Editing a nanobody against a response regulatory domain from Actinomycetota

The target is a response regulatory domain-containing protein from Actinomycetota, and the sequence used may be just one domain of it.

Target sequence: MLPGHHFVTTDSADWPDLVIADISRVDPMDVADSYPEIPILGFGGHTDTAGLRRAHEAGFDQVLVKNALQERAAQVVDELIA

The binder is a 122-residue nanobody, numbered sequentially along the chain rather than by an antibody scheme.

Starting sequence: QVQLVESGGGLVQPGGSLRLSCAASGFTISTSNMGWYRQAPGKQRELVARFNVGGSITYADSVKGRFTISGDNAKNTVYLQMNSLKPEDTAVYYCNAKLVPPDPTEPLKHYWGQGTQVTVSS

This is the structural model for those sequences.
């Protein structure tokens, strides 16, 4: 189990369809380098604007503040996986 | 229209060298996260070398000391110098660009080249 990571799989796949990462608990560059071909959704606190930007620049497909994640998670996951 | 075109792959003996090129158009490489990735048959695509925005460079442990990533901003081209090649380096090598849109609420855009085959065999 990797801290700060959540993996979305649609079936009994050996590889995830999406990674969701807590930017306060991961190195965004390491996450982006580990999963170059699947989408990555990052989340962090609304006061960590620099962290969210750094994660986006490292290769996270989308970044959200934690409040927005709770409200928009299903929509964003569907858009990233589609 | 963003485009990445790799070249420079080929067949080489162990211990040999190759220089890969990735010509970019539609954006400026100096403002992007540019990198080289590779994929061997039956394996996942993996990082080889990456230029980060801000100028730092990351290499995979397996290629450190043997491979060098570099860029030429005037030609908008990124290179991978591969020395001391081993059979384990055999793969299709892909150029990648990650473009962060000016509007941070928009998704990041990923671009991949078509790849260039590198084969290291006696």
């Amino acid at each position: 189990m990797l801290p700060g990571h959540h993996f979305v799989t649609t079936d009994s796949a050996d590889w995830p369809d999406l990674v969701i990462a807590d930017i306060s608990r991961v190195d965004p560059m390491d996450v982006a380098d580990s999963y170059p071909e699947i989408p990555i959704l990052g989340f962090g606190g609304h006061t960590d604007t620099a962290g969210l930007r750094r994660a986006h620049e490292a290769g996270f497909d989308q970044v959200l503040v934690k409040n927005a994640l709770q409200e928009r998670a299903a929509q964003v996951v569907d858009e990233l996986i589609a | 229209q963003v485009q990445l075109v790799e070249s420079g792959g080929g067949l080489v003996q162990p211990g040999g060298s190759l220089r890969l090129s990735c010509a970019a158009s539609g954006f400026t490489i100096s403002t992007s996260n540019m990198g080289w990735y590779r994929q061997a048959p039956g394996k996942q695509r993996e990082l080889v070398a990456r230029f980060n925005v801000g100028g730092s460079i990351t290499y995979a442990d397996s290629v450190k000391g043997r491979f060098t990533i570099s860029g030429d901003n005037a030609k908008n081209t990124v290179y991978l110098q591969m020395n001391s090649l081993k059979p384990e380096d055999t793969a299709v090598y892909y150029c990648n660009a990650k473009l962060v849109p000016p509007d941070p609420t928009e998704p990041l855009k990923h671009y991949w080249g078509q790849g260039t085959q590198v084969t290291v065999s006696s």

The site had two main parts: target M29, D33, P36 and E37, and a stretch running from the helix bearing R53, H56 and E57 through the G59 to D61 loop into a strand at Q62. The nanobody's framework and CDR2 covered the first, and CDR3 lay along the second. Nothing here was measured, and all structures and binding effects are computational predictions. Each round edited the baseline, meaning the best design up to that point.

In round 1, the predicted affinity conferred by P101->E in CDR3 far exceeded that of the baseline. The proline had only rested against target H56. The glutamate kept that contact and added a hydrogen bond through its backbone, while binder P102 and P104 picked up contacts around target L52 and R53. Proline has no backbone NH to donate, so removing it may have mattered more than adding a charge. This became the baseline.

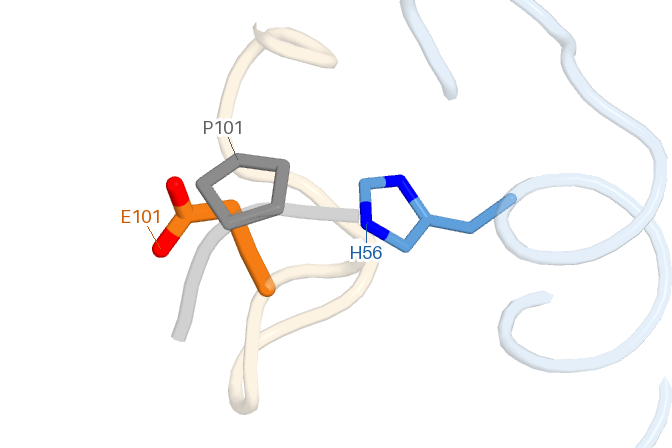
P101->E beside target H56, with the old side chain gray, the new one orange and the target blue. Here and below, any dashes link polar atoms that lie close in one sampled model; the text follows the consensus of the predictions, so the two can differ.

Round 2 tried L99->F/P104->L in CDR3, and predicted affinity was much lower. Binder L99 had only grazed target H56, whereas P104 had lain against target L52, R53 and H56. The variant could not be placed reliably on the target, and neither edit could be singled out.

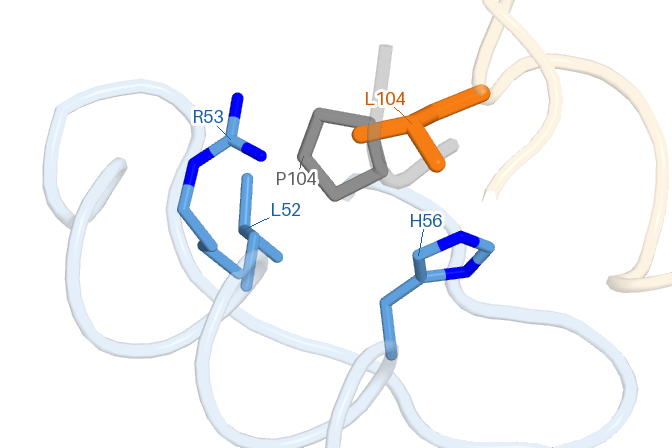
P104->L with target L52, R53 and H56, the variant laid onto the earlier pose.

In round 3, L108->N in CDR3 was predicted to be detrimental to binding. The leucine had covered target H56, G59, F60 and D61. Asparagine kept the backbone pairing with D61 and traded the packing for hydrogen bonds to H56 and F60, while binder E101 and P104 also lost some packing. Here the polar bonds apparently did not repay the lost nonpolar contact.

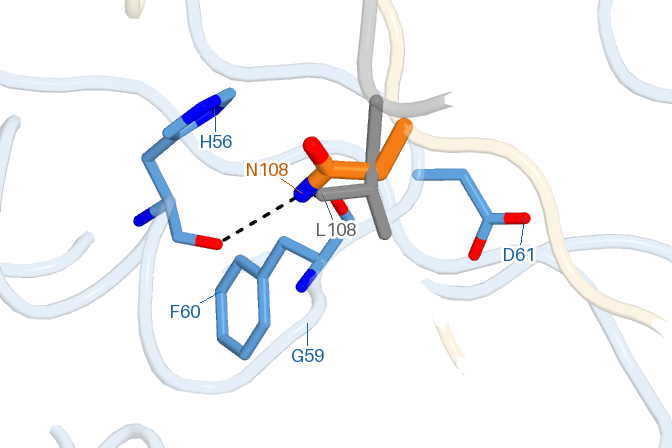
L108->N among target H56, G59, F60 and D61.

The T105->S/L108->M variant of round 4 was dropped, with much worse predicted binding. In CDR3, the backbone of T105 had bonded to target Q62, and L108 had sat over the loop before it. Both swaps look conservative, yet no dependable pose emerged. Replacing branched side chains with more flexible ones may have loosened CDR3.

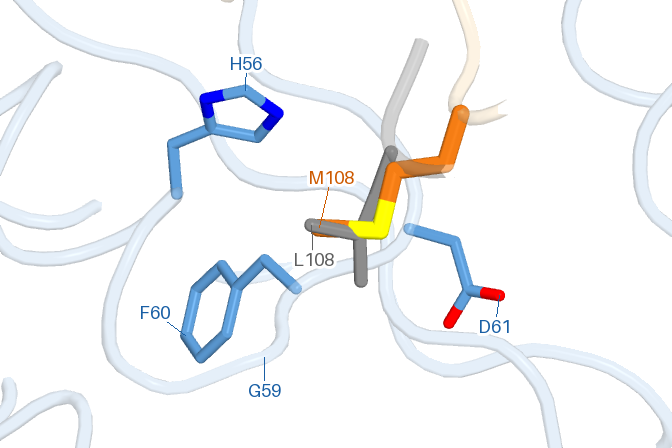
L108->M with target H56, G59, F60 and D61.

With E101->Y/P107->H in round 5, the expected affinity sank below the baseline. The tyrosine met target H56 just as the glutamate had, and the histidine leaned on target D61, which the proline had hardly reached. These CDR3 contacts do not explain the decline.

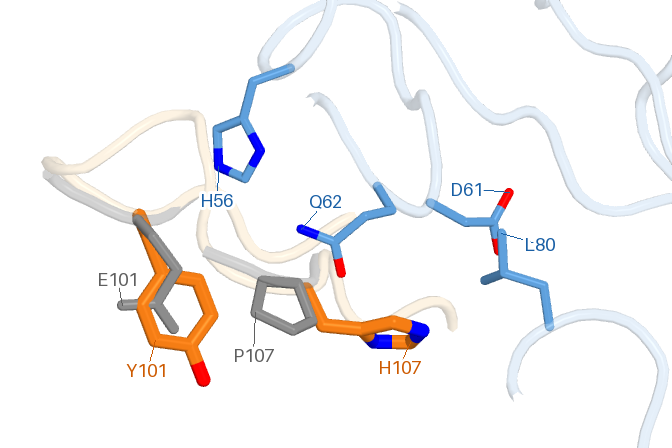
E101->Y/P107->H near target H56, D61, Q62 and L80.

Round 6 evaluated V100->I/L108->N in CDR3, and the predicted effect was favorable. The valine had touched target H56 and E57, and the isoleucine touched only E57. N108 again hydrogen-bonded to target H56 and F60, this time retaining the packing on G59, and binder H110 gained a bond to the G59 backbone. Since N108 alone had hurt, I100 made the difference in that setting, perhaps by seating the loop better for the asparagine. Both edits were carried forward.

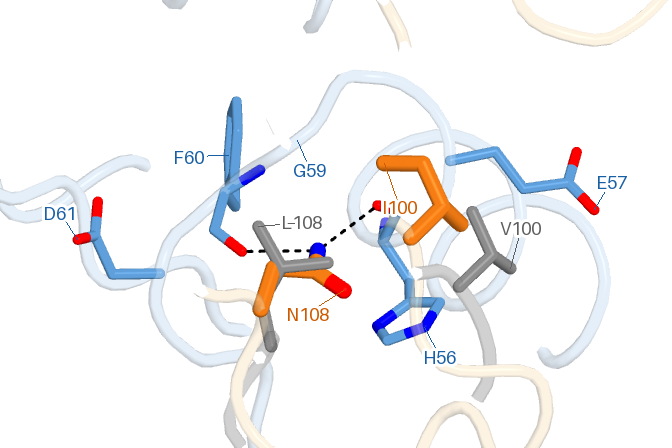
V100->I/L108->N against target H56, E57, G59, F60 and D61.

In round 7, the modelled affinity with R50->L in CDR2 trailed the baseline by a wide margin. The arginine had touched target M29 and formed a salt bridge with target D33. Leucine lay against target P36 instead, and the pose shifted, costing binder N33, Y37 and Q44 their contacts with target E57, P36 and W15. The charge pair probably helped hold the whole nanobody in register.

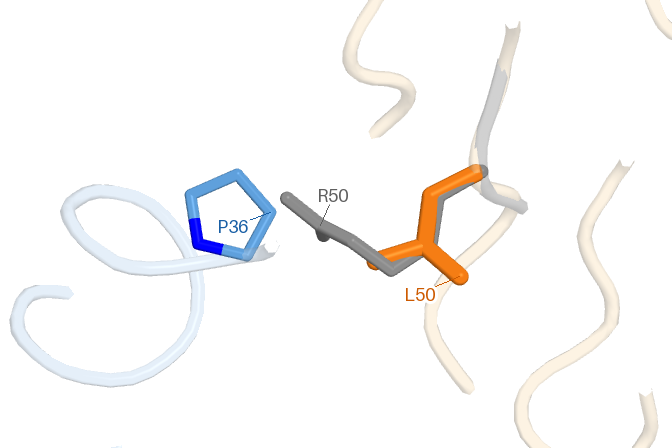
R50->L near target P36, the old binder laid onto the new pose.

Round 8 tried P104->M in CDR3, with predicted affinity similar to the baseline. Methionine spread across target L52, R53 and H56 but lacked the proline's backbone bond to H56, possibly an even trade. P104 stayed.

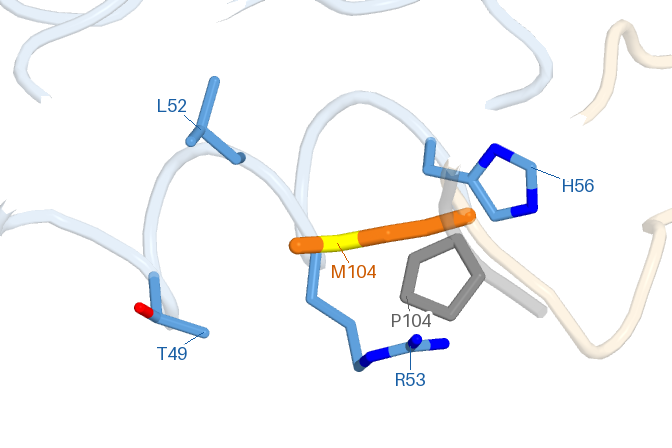
P104->M beside target T49, L52, R53 and H56.

In round 9, T105->G/N108->L was predicted to be strongly detrimental. It replaced the CDR3 residues that bonded to target Q62 and to H56, F60 and D61, and the model found no trustworthy placement. Leucine had served at 108 earlier, so the flexible glycine was a plausible suspect, though it was never tested alone.

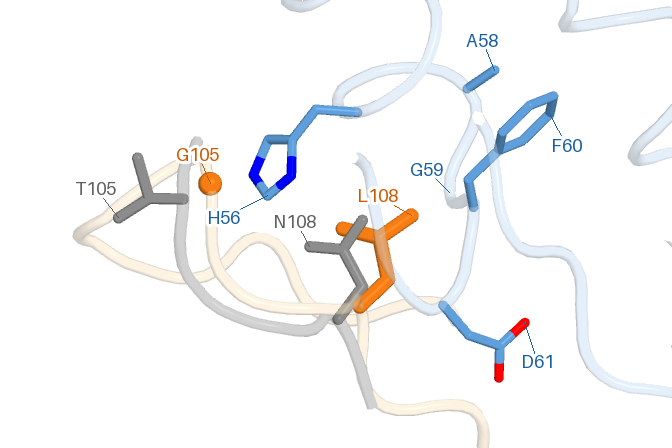
T105->G/N108->L with target H56, A58, G59, F60 and D61, the variant laid onto the earlier pose.

The K98->I/N108->Y variant of round 10 was discarded, as it was expected to bind far worse. Both CDR3 residues had touched target G59, and the variant had no convincing pose. A bulky ring in place of the asparagine and the loss of a positive charge near acidic target residues were both possible causes.

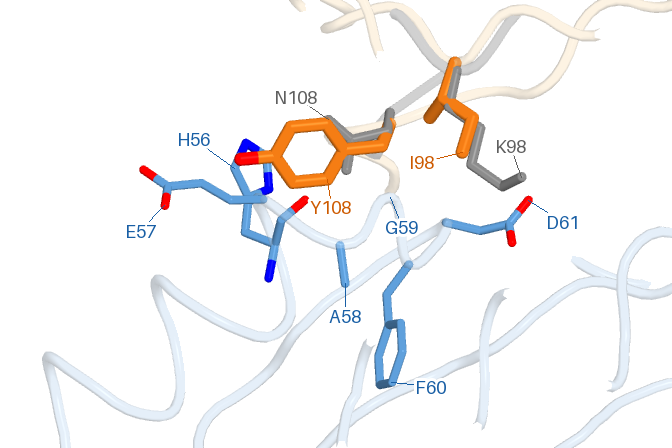
K98->I/N108->Y along target H56 to D61, the variant laid onto the earlier pose.

With N52->T/P107->I in round 11, computed affinity rose above the baseline. In CDR2, threonine touched target M29 as the asparagine had. In CDR3, isoleucine settled against target Q62, which the proline had only brushed. Binder N33 and Y37 gained hydrogen bonds to the backbones of target A58 and D33, although binder T105 lost its bond to Q62 and N108 its packing on G59. The credit could not be divided, and both edits joined the baseline.

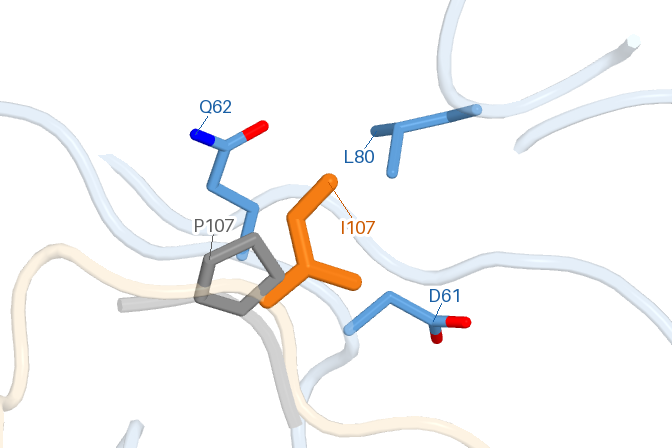
P107->I near target D61, Q62 and L80.

Round 12 evaluated K98->R/I100->F in CDR3, and the prediction was very unfavorable. Arginine added a bond to the target G59 backbone and a salt bridge with D61, and phenylalanine reached target H56 as well as E57. However, binder N33, Y37 and P104 lost hydrogen bonds to target A58, D33 and H56. The larger side chains may have won local contacts by disturbing the wider fit.

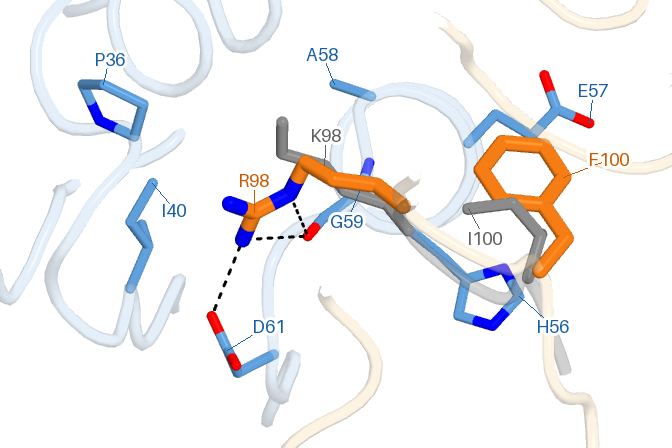
K98->R/I100->F with target P36, H56, E57, G59 and D61 among the surrounding residues.

In round 13, the predicted affinity conferred by P104->E/I107->V roughly equalled that of the baseline. Glutamate reproduced the proline's contacts with target R53 and H56, without forming a salt bridge, and valine still touched target Q62. Neither CDR3 edit was kept.

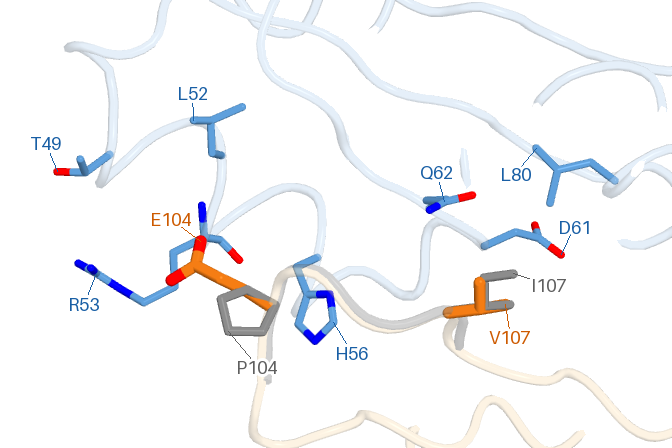
P104->E/I107->V near target L52, R53, H56, D61 and Q62.

Round 14 tried I107->L/N108->D in CDR3, and modelled affinity was far lower. The nanobody took a different pose, with the leucine reaching past target Q62 to L64, R72 and V76. Aspartate bonded to target H56 and Q62 but lost the links to the H56, F60 and D61 backbones. Unlike asparagine, its side chain cannot donate hydrogen bonds, and target D61 may also have repelled it.

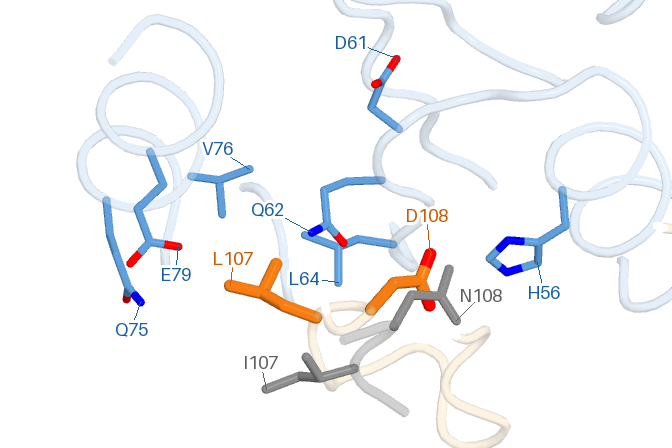
I107->L/N108->D near target H56, D61, Q62, L64 and V76, the old binder laid onto the new pose.

In round 15, E101->N/P104->Y was neutral for predicted binding. Both CDR3 positions kept their backbone bonds to target H56, and the tyrosine also reached target L52. This suggested that the negative charge at 101 was dispensable. The baseline stood.

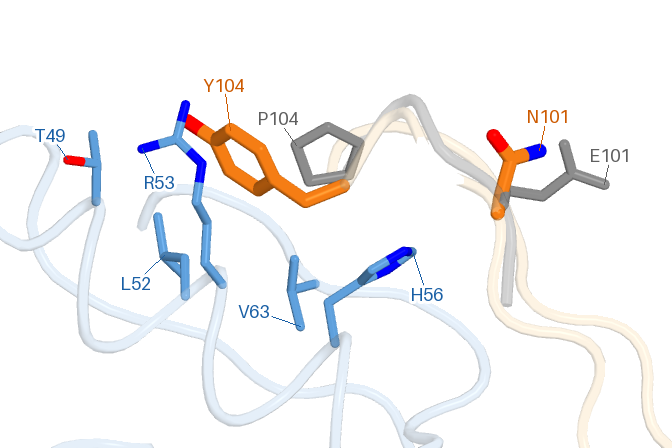
E101->N/P104->Y beside target T49, L52, R53, H56 and V63.

The I100->R variant of round 16 was rejected, with much weaker predicted binding. The CDR3 isoleucine had packed against target E57, so an arginine might have seemed a natural partner, but no reliable pose resulted. The position probably needed a compact nonpolar side chain more than an opposite charge.

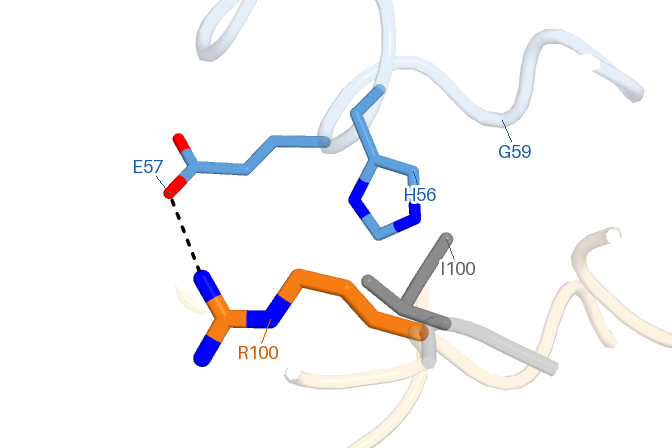
I100->R with target H56, E57 and G59.

With T105->V in round 17, expected affinity stayed about level. Both residues only skimmed target Q62, so the hydroxyl seemed unimportant. Valine shares threonine's branched shape, which the serine and glycine tried earlier lack, hinting at a role in shaping CDR3. T105 was retained.

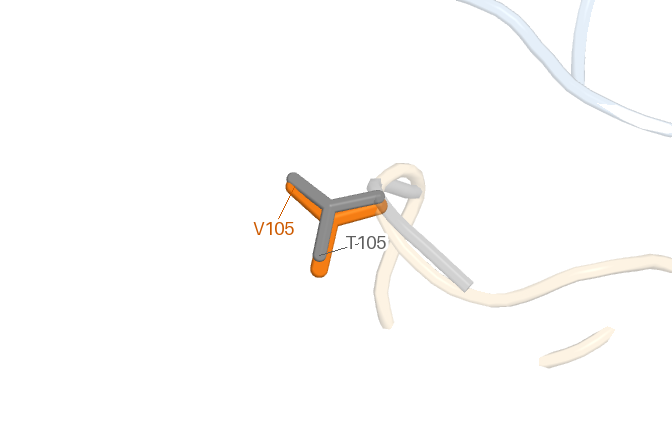
T105->V, with no target residue close enough to draw.

Round 18 evaluated P102->R in CDR3, and the predicted effect was neutral. The proline had scarcely reached target R53 and the arginine made no lasting contact, so there was probably little to gain or lose. The baseline was unchanged.

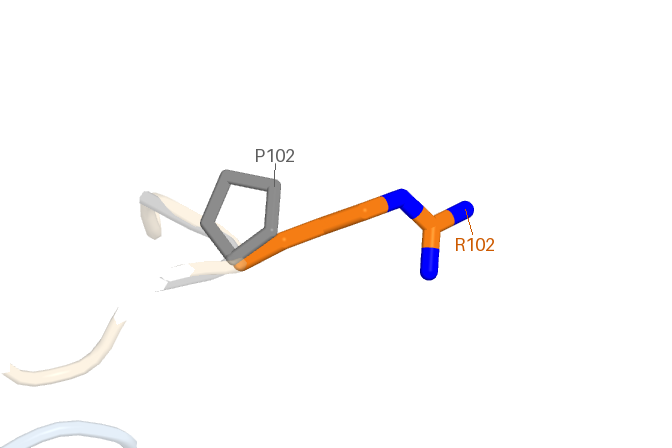
P102->R, with no target residue near enough to show.

The best design overall was the round 11 baseline, carrying N52->T/V100->I/E101 in place of the original proline, together with P107->I/L108->N. It had a confidently modelled interface and was predicted to bind far better than the start.

Final sequence: QVQLVESGGGLVQPGGSLRLSCAASGFTISTSNMGWYRQAPGKQRELVARFTVGGSITYADSVKGRFTISGDNAKNTVYLQMNSLKPEDTAVYYCNAKLIEPDPTEINKHYWGQGTQVTVSS

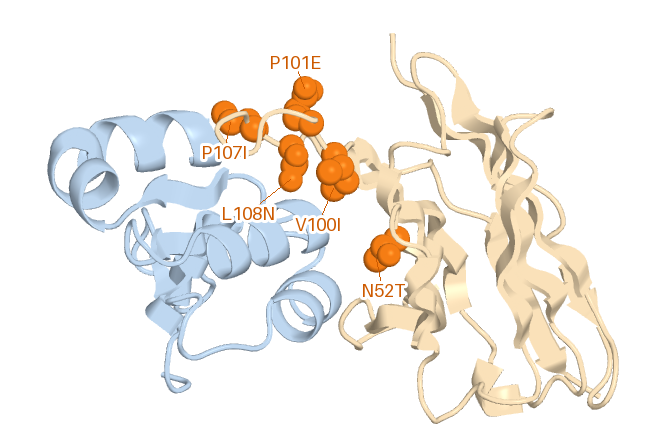
The final complex, target pale blue and binder pale orange, with side chains that differ from the start as orange spheres.

For this target, the predictions favor a CDR3 that hydrogen-bonds along H56 to D61, largely through backbone atoms on one side or the other. On the binder, that meant a non-proline residue at 101, such as glutamate or asparagine, and asparagine at 108 when paired with the compact, nonpolar I100. Isoleucine or valine at 107 suited target Q62. On the other part of the site, the predictions favor keeping binder R50 against target D33, along with T52 on target M29 and the unedited framework contacts, including binder R45 with target E37 and binder Y37 and W112 on target P36.

Binder positions 102 and 104 accepted quite different side chains without predicted gain, and 105 accepted threonine or valine. The clearest things to avoid are leucine in place of R50 and arginine at 100. Variants that replaced K98, enlarged L99, put phenylalanine at 100, serine or glycine at 105, or methionine, tyrosine or aspartate at 108 also fared badly in the predictions, but those edits came in pairs, so the blame is less certain.